Scientist: The site on this bacterial histidine kinase mixes oily side chains with charged ones and exposed loop backbone. How does a nanobody cover the greasy parts while satisfying the polar groups beside them?

The target sequence is: MSRTVMIVDDSLFMRKILRGILVENGYIVAAEAGSGIEAMRNLHTYHPDIILLDIILPDSNGLDLLESIIKACPTSHVVVCSSIGQQMVMQKSLDLGAKAFIQKPFTPEKVAEVLHNLED

The starting nanobody is: QVQLQESGGGLVQAGGSLRLSCAASGYTFSLSIMGWYRQAPGKEREFVAAIQSNGTPYYADSVKGRFTISRDNAKNTVYLQMNSLKPEDTAVYYCAAESRRYGSSEYWGQGTQVTVSS

The predicted pose of the binder on its target:
Amino acid sequence: MSRTVMIVDDSLFMRKILRGILVENGYIVAAEAGSGIEAMRNLHTYHPDIILLDIILPDSNGLDLLESIIKACPTSHVVVCSSIGQQMVMQKSLDLGAKAFIQKPFTPEKVAEVLHNLED
Amino acid sequence: QVQLQESGGGLVQAGGSLRLSCAASGYTFSLSIMGWYRQAPGKEREFVAAIQSNGTPYYADSVKGRFTISRDNAKNTVYLQMNSLKPEDTAVYYCAAESRRYGSSEYWGQGTQVTVSS
């Protein structure tokens, strides 16, 4: 069963990179968002199975956005993918309900591994 | 705050090779991703390749296996080795870079022409 993913990241290059990795691994990229506002709008429309969320965004506190997404779409699995790698931030993301944390820069193998583990 | 200068474009026959370079100057410490886009006349700008600061590359399907992106962090330079060139690769090639600062800032070069004749 192909799972749908929304990518939330304000970097054009990063969205291209993540889309490529996802498609090569059998995922469907249902939506992309470059801001928190776009992400919340797209949740209503697409109801993705997985959300890859960068918590560094131009218009919102990313941890507040994470909490909002989980409340709005509790059946979606949120994976934080961010350059912020401080232990406290990673732990707070998991405490708020994220299923995993991927630190940038990453390898395609790391992304695939994390997402595969969610499918179980 | 970051300036990008491309070089290496030119005219080449189909099947040939070119190597593009893009040197970054200014506050390059924050650059996390560098890469290339291209734009043919009458078409939208399209993604070609990108490389993360750890050297992990990614390519558009249309160039996989023919193009190789690399970066030299000591020289703040990204390279695009273009082999087995086709007339459809004819375009202006733009170097681009993105920073790690809060809210991504993107920087663009002025472009270098690549023309592939049949």

Colleague: Nothing here is measured; structures and binding outcomes alike are computed. Numbering runs sequentially along each chain, without an antibody scheme. In the starting design, our first baseline, binder Ile33, Tyr37, Phe47, Ala50, Ala96 and Glu98 surround the target's helical Phe13. CDR2 reaches the target loop around Pro105, and CDR3 reaches target Asp10.

Scientist: Might a candidate with Q52N and E98L be expected to bind more poorly?

Colleague: Yes, much poorer binding is expected, with no reliable pose. Binder Gln52, in CDR2, hydrogen-bonds to the target's Phe106 backbone. Binder Glu98, in CDR3, bonds to target Ser11 and the backbone of Leu12 and Phe13. Asparagine has less reach and leucine's side chain cannot hydrogen-bond, so either could be responsible.

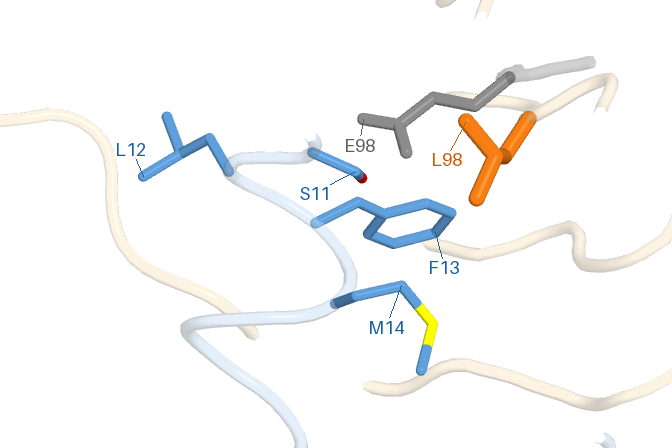
E98L near target Ser11, Leu12 and Phe13, with the old side chain gray, the new one orange and target residues blue. The close-ups each come from a single predicted structure, whose polar contacts are dashed; the discussion ignores those that don't recur across predictions.

Scientist: Characterise the outcome of Q52K with E98Y.

Colleague: Severely impaired binding is predicted, and the placement is uncertain. Lysine puts a charge beside target Pro105, while tyrosine may be too bulky for the glutamate's polar niche.

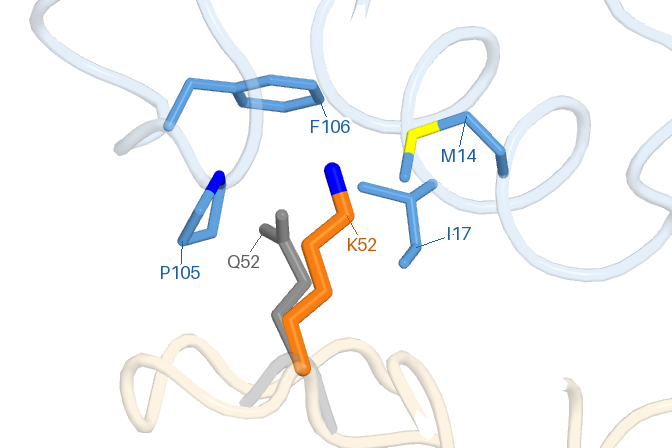
Q52K overlaid on the baseline pose, near target Met14, Pro105 and Phe106.

Scientist: Do I33T, A50L, E98F and S104D disrupt association?

Colleague: Yes, it is predicted to be badly disrupted, with no dependable pose. The first three edits reshape the binder's surface around target Phe13. The last puts an acid where binder Ser104 hydrogen-bonds to target Asp10, inviting repulsion.

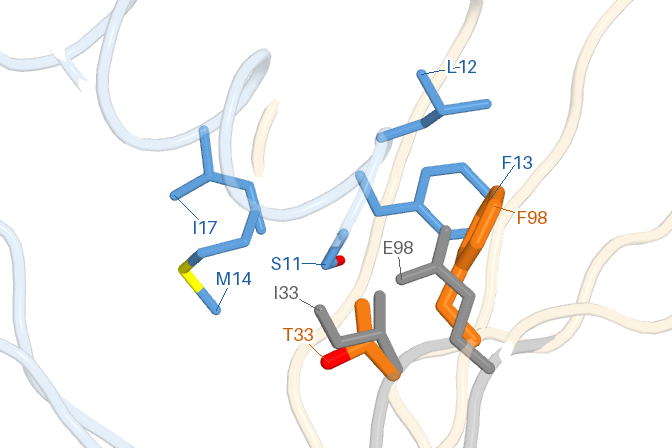
E98F and I33T overlaid on the baseline pose, near target Ser11, Phe13 and Met14.

Scientist: Can you tell me whether E98S with S104H damages the interface?

Colleague: No, predicted binding holds, and the baseline stays. Binder Ser98 keeps the bond to target Ser11 but loses the backbone bonds, and His104 lets go of target Asp10. Binder Glu106 now bonds to the target's Leu12 backbone, and binder Ile33 reaches target Ile17, which may compensate.

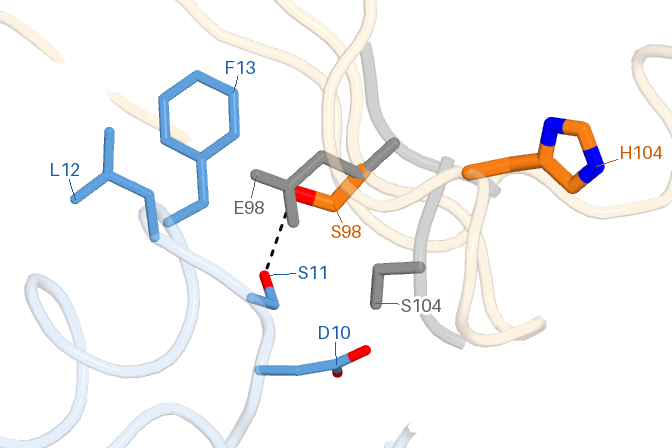
E98S and S104H near target Asp10, Ser11, Leu12 and Phe13.

Scientist: Might G35S, N54S, Y58F and R100T weaken binding?

Colleague: Yes, far weaker binding is expected, without a trustworthy pose. Binder Gly35 grazes target Phe13, so serine could crowd it. Binder Asn54 rests on target Pro105, and Tyr58, which loses its hydroxyl, lies along target Lys16, Ile17 and Gly20. Binder Arg100 has no steady contact to lose.

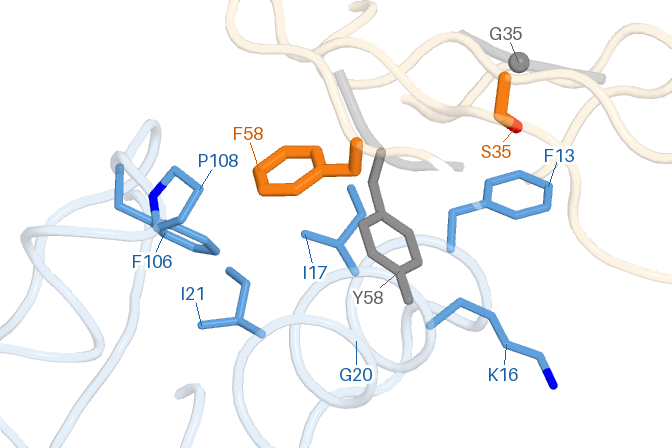
Y58F and G35S near target Phe13, Lys16, Ile17 and Gly20.

Scientist: How would you characterise I33E with G103Y?

Colleague: Predicted binding is essentially unchanged, so neither is kept. In CDR1, binder Glu33 still lies against target Phe13 and Met14. Binder Tyr103 covers target Ile56, Leu57 and Pro58, far more than glycine does. That gain might offset the cost of a charge in greasy surroundings.

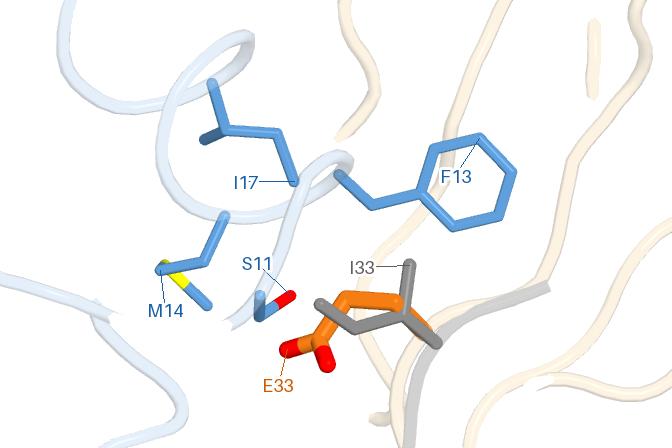
I33E near target Phe13, Met14 and Ile17.

Scientist: Do M34R and T56I disrupt association?

Colleague: No, the prediction is that they promote it, and this becomes the baseline. Binder residue 34 only brushes target Phe13, before and after. Binder Ile56 trades threonine's contact with target Pro108 for light touches along that loop, and binder Asn54 gains a bond to the target's Phe106 backbone. These modest changes don't clearly explain the gain.

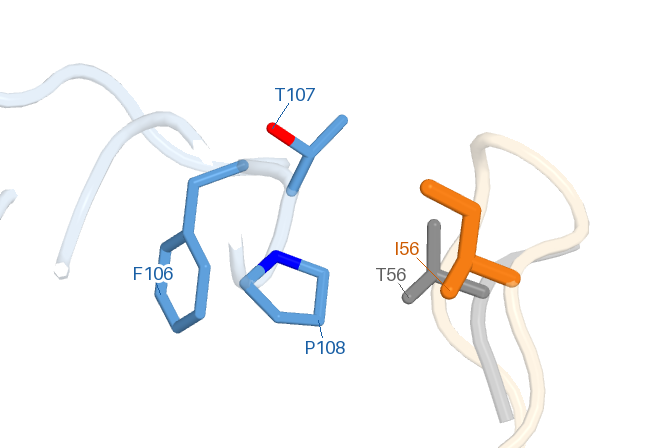
T56I near target Phe106, Thr107 and Pro108.

Scientist: Could you say whether I33M, Q52W, I56T and S104I damage the interface?

Colleague: No, they likely benefit binding, and all carry forward, restoring binder Thr56, now against target Pro105. Binder Trp52 gives up glutamine's backbone bond but spans target Met14, Lys104 and Pro105, whose nonpolar parts suit a broad ring. Binder Met33 stays on target Phe13, while Ile104 swaps a bond to target Asp10 for packing against Asp10 and Ser11.

Binder Asn54 loses its grip, but Tyr58 now bonds to the target's Phe106 backbone, and Tyr37 to the Phe13 backbone. No single edit can take the credit.

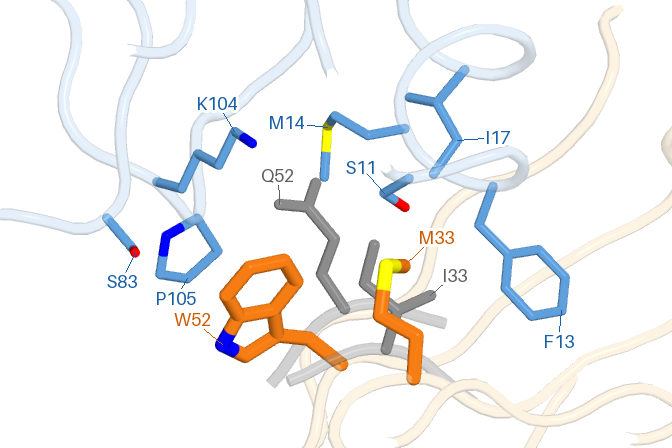
Q52W and I33M near target Phe13, Met14, Lys104 and Pro105.

Scientist: Might T56S with Y58H be expected to bind more poorly?

Colleague: Yes, much more poorly in the prediction. Binder Ser56, lacking threonine's methyl, leaves target Pro105. Binder His58 still meets target Ile17 but loses both the packing and the backbone bond at target Phe106, perhaps for lack of reach. Binder Tyr37 also loses its backbone bond.

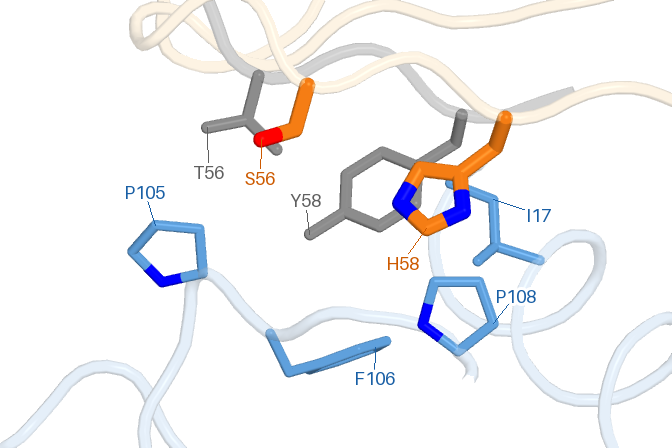
Y58H and T56S near target Ile17, Pro105 and Phe106.

Scientist: Characterise N54Y, A97Q, E98K and I104S together.

Colleague: Greatly impaired binding is predicted, with no settled pose. Binder Asn54 and Ala97, both lightly engaged, grow larger, and Ile104 shrinks beside target Asp10. Lys98 is a plausible suspect, since lysine cannot accept hydrogen bonds from the target's backbone amides as glutamate can.

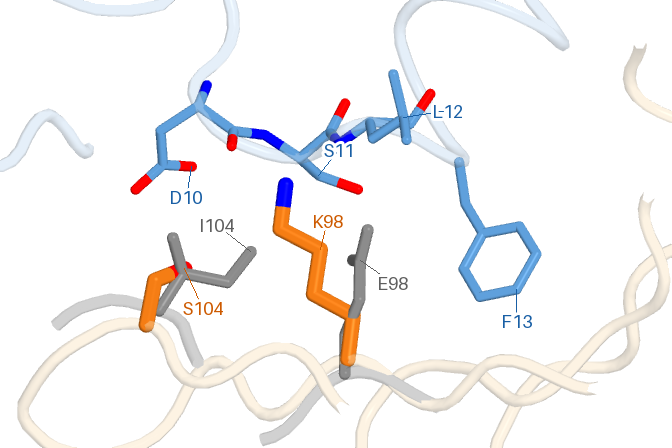
E98K and I104S overlaid on the baseline pose, near target Asp10, Ser11, Leu12 and Phe13.

Scientist: Do S32T, R101G, Y102R and E106T disrupt association?

Colleague: No, association is predicted to improve, making this the baseline. Binder Arg102 lies against target Pro58 and bonds to its backbone, where tyrosine has no steady contact; arginine's long, donor-rich side chain suits an exposed carbonyl. Binder Ile104 gains a backbone bond to target Asp10. The other three new residues make no lasting contact, though they could influence loop shape.

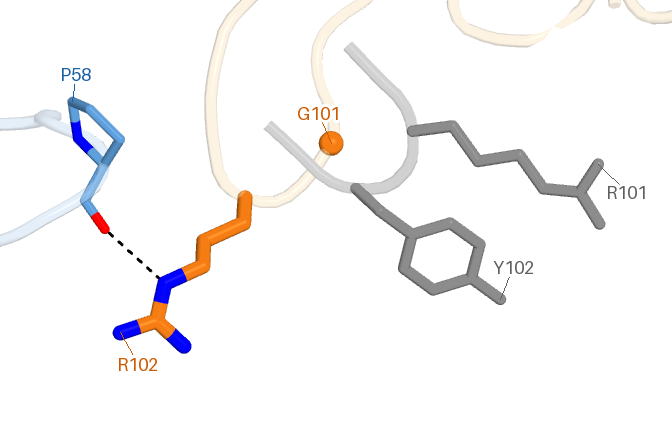
Y102R and R101G near target Pro58.

Scientist: Can you tell whether G35A, T56V, A96L and E98Y damage the interface?

Colleague: Yes, binding likely suffers greatly, and no convincing pose emerges. Binder positions 35, 96 and 98 all grow beside target Phe13, possibly filling the space its ring needs. Binder Val56 also removes a hydroxyl beside target Pro105.

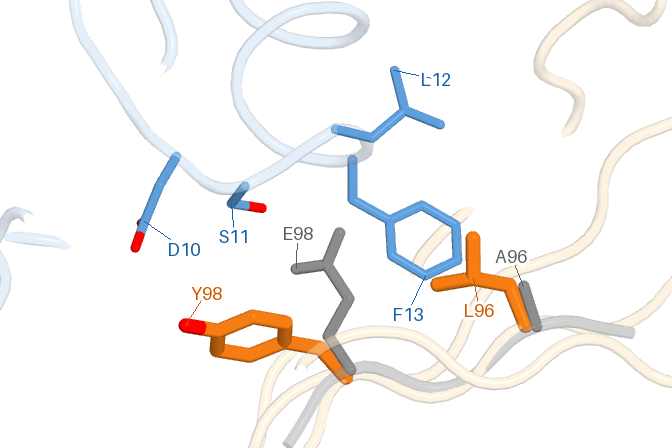
E98Y and A96L overlaid on the baseline pose, near target Ser11, Leu12 and Phe13.

Scientist: Might W52K with Y58N bind more poorly?

Colleague: Yes, far poorer binding is expected, and the pose is unresolved. Both CDR2 rings go, one covering target Met14 and Pro105, the other target Ile17 and Phe106. Polar replacements probably cover those surfaces poorly.

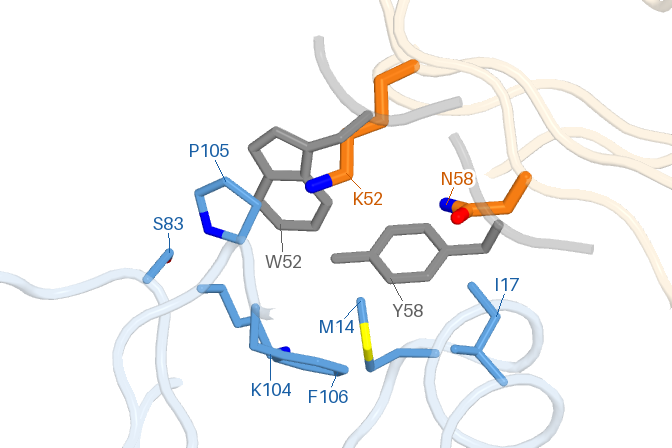
W52K and Y58N near target Met14, Ile17, Pro105 and Phe106.

Scientist: Characterise the outcome of W52Y, N54F, E98T and R102W.

Colleague: Heavily impaired binding is predicted, with no clear placement. The binder's ring at 52 shrinks while position 54 grows beside target Pro105. Binder Thr98 lacks glutamate's reach, and Trp102 may not reproduce arginine's bond to target Pro58. The effects can't be separated.

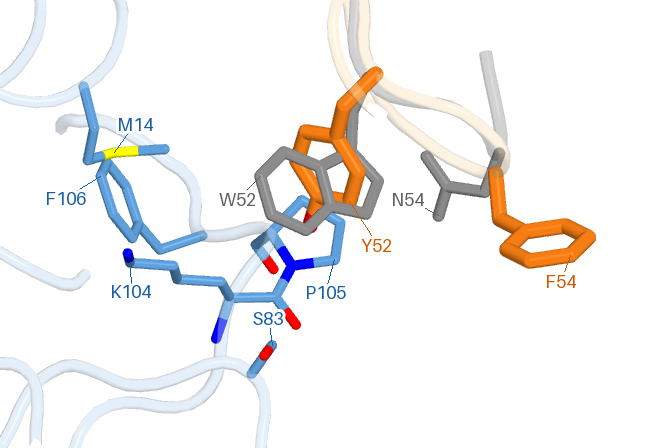
W52Y and N54F overlaid on the baseline pose, near target Met14, Lys104 and Pro105.

Scientist: Do N54D and G103R disrupt association?

Colleague: No, predicted association is about the same, and the baseline stands. Binder Asp54 rests on target Pro105 and Arg103 on target Pro58, firming up glancing contacts. Binder Ile104 loses its backbone bond to target Asp10, perhaps cancelling the gain.

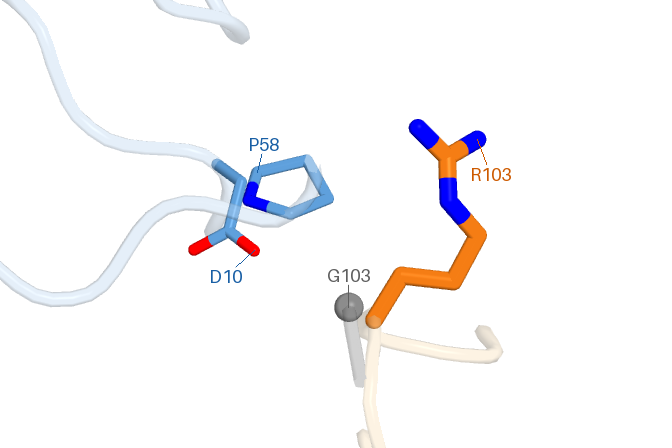
G103R near target Asp10 and Pro58.

Scientist: Could you tell me whether Y58F, A96L, E98S and R102H damage the interface?

Colleague: Yes, binding likely suffers badly, with no credible pose. Binder Phe58 lacks the hydroxyl for bonding to the target's Phe106 backbone, Leu96 may crowd target Phe13, and His102 may fall short of target Pro58. E98S is tolerated in an earlier candidate, though with different companions.

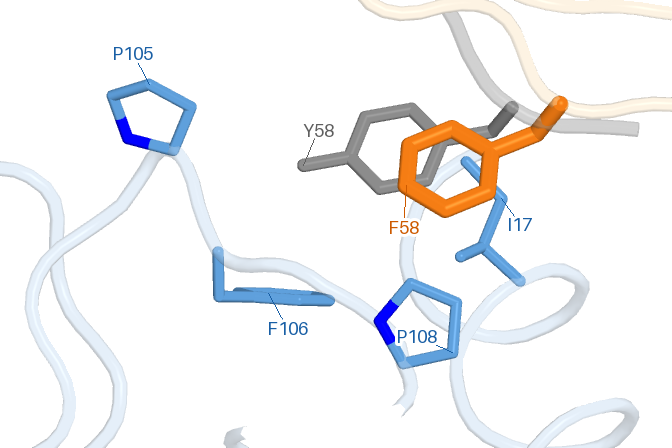
Y58F near target Ile17, Pro105 and Phe106.

Scientist: Might G35V, R100F, R102Y and I104L weaken binding?

Colleague: Yes, much weaker binding is expected, and the pose is doubtful. In this baseline, binder Arg100 forms a salt bridge with target Asp10, which phenylalanine cannot. The binder also gives up Arg102 at target Pro58, reshapes position 104 beside Asp10, and adds bulk at 35 near target Phe13.

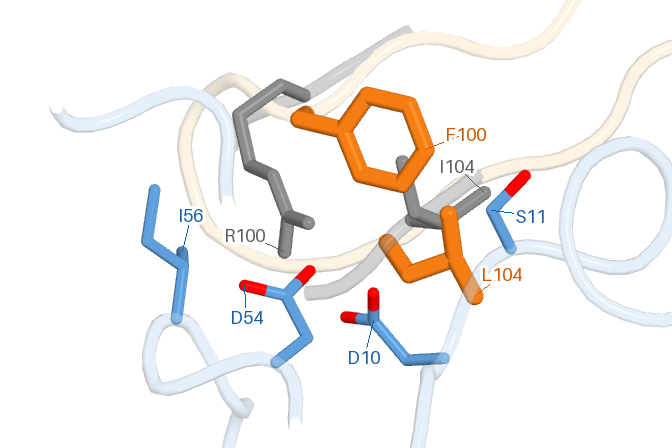
R100F and I104L overlaid on the baseline pose, near target Asp10, Ser11 and Asp54.

Scientist: Characterise G35F, Y58W, E98F and R100H.

Colleague: Sharply impaired binding is predicted, with no reliable pose. Binder Phe35 and Phe98 could crowd target Phe13. Binder Trp58 lacks tyrosine's hydroxyl, and the mostly neutral His100 is a poor substitute for arginine opposite target Asp10.

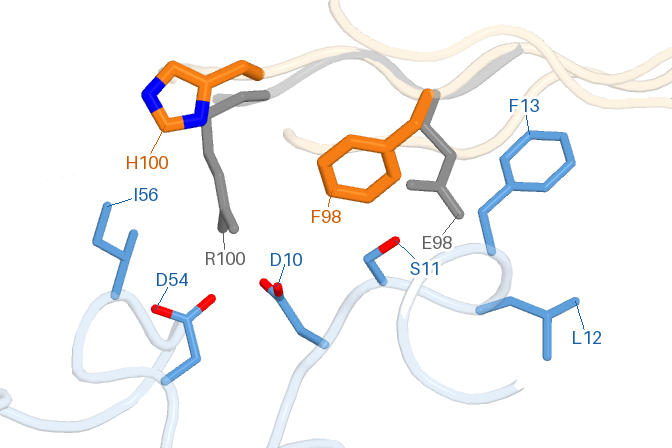
E98F and R100H overlaid on the baseline pose, near target Asp10, Ser11 and Phe13.

Scientist: Which design comes out best overall?

Colleague: The one carrying S32T, I33M, M34R, Q52W, R101G, Y102R, S104I and E106T. It is predicted to bind far better than the start, with a confidently modelled interface.

Its sequence is: QVQLQESGGGLVQAGGSLRLSCAASGYTFSLTMRGWYRQAPGKEREFVAAIWSNGTPYYADSVKGRFTISRDNAKNTVYLQMNSLKPEDTAVYYCAAESRGRGISTYWGQGTQVTVSS

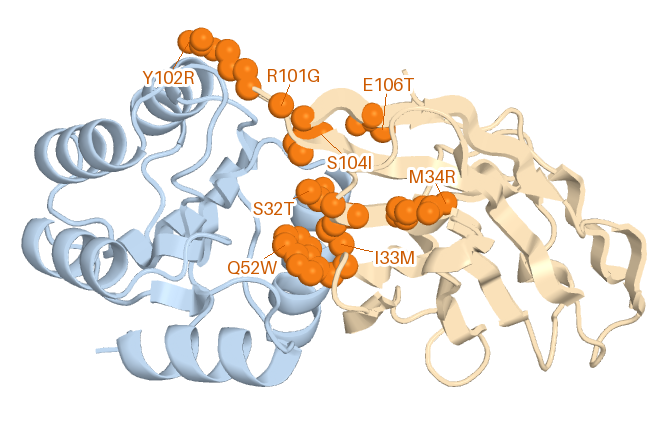
The final complex, with the target pale blue, the binder pale orange and side chains that differ from the start as orange spheres.

Scientist: So what does this target want from a binder?

Colleague: The predictions favor a nonpolar cradle for target Phe13, made from binder Met33, Tyr37 and Phe47, with small residues at 35, 50 and 96. They favor aromatic rings in CDR2: Trp52 across target Met14 and Pro105, and Tyr58 against target Ile17 with a bond to the Phe106 backbone. In CDR3, they favor Glu98 as an acceptor at target Ser11 and the adjoining backbone, Arg100 and Ile104 at target Asp10, and Arg102 at target Pro58.

They weigh against enlarging the small residues around target Phe13, replacing binder Tyr58, or putting a nonpolar, aromatic or positive side chain at binder position 98. Binder Asp61 remains close to target Glu24, a like-charge pairing no candidate addresses. Because every candidate combines edits, these preferences are inferences about individual positions.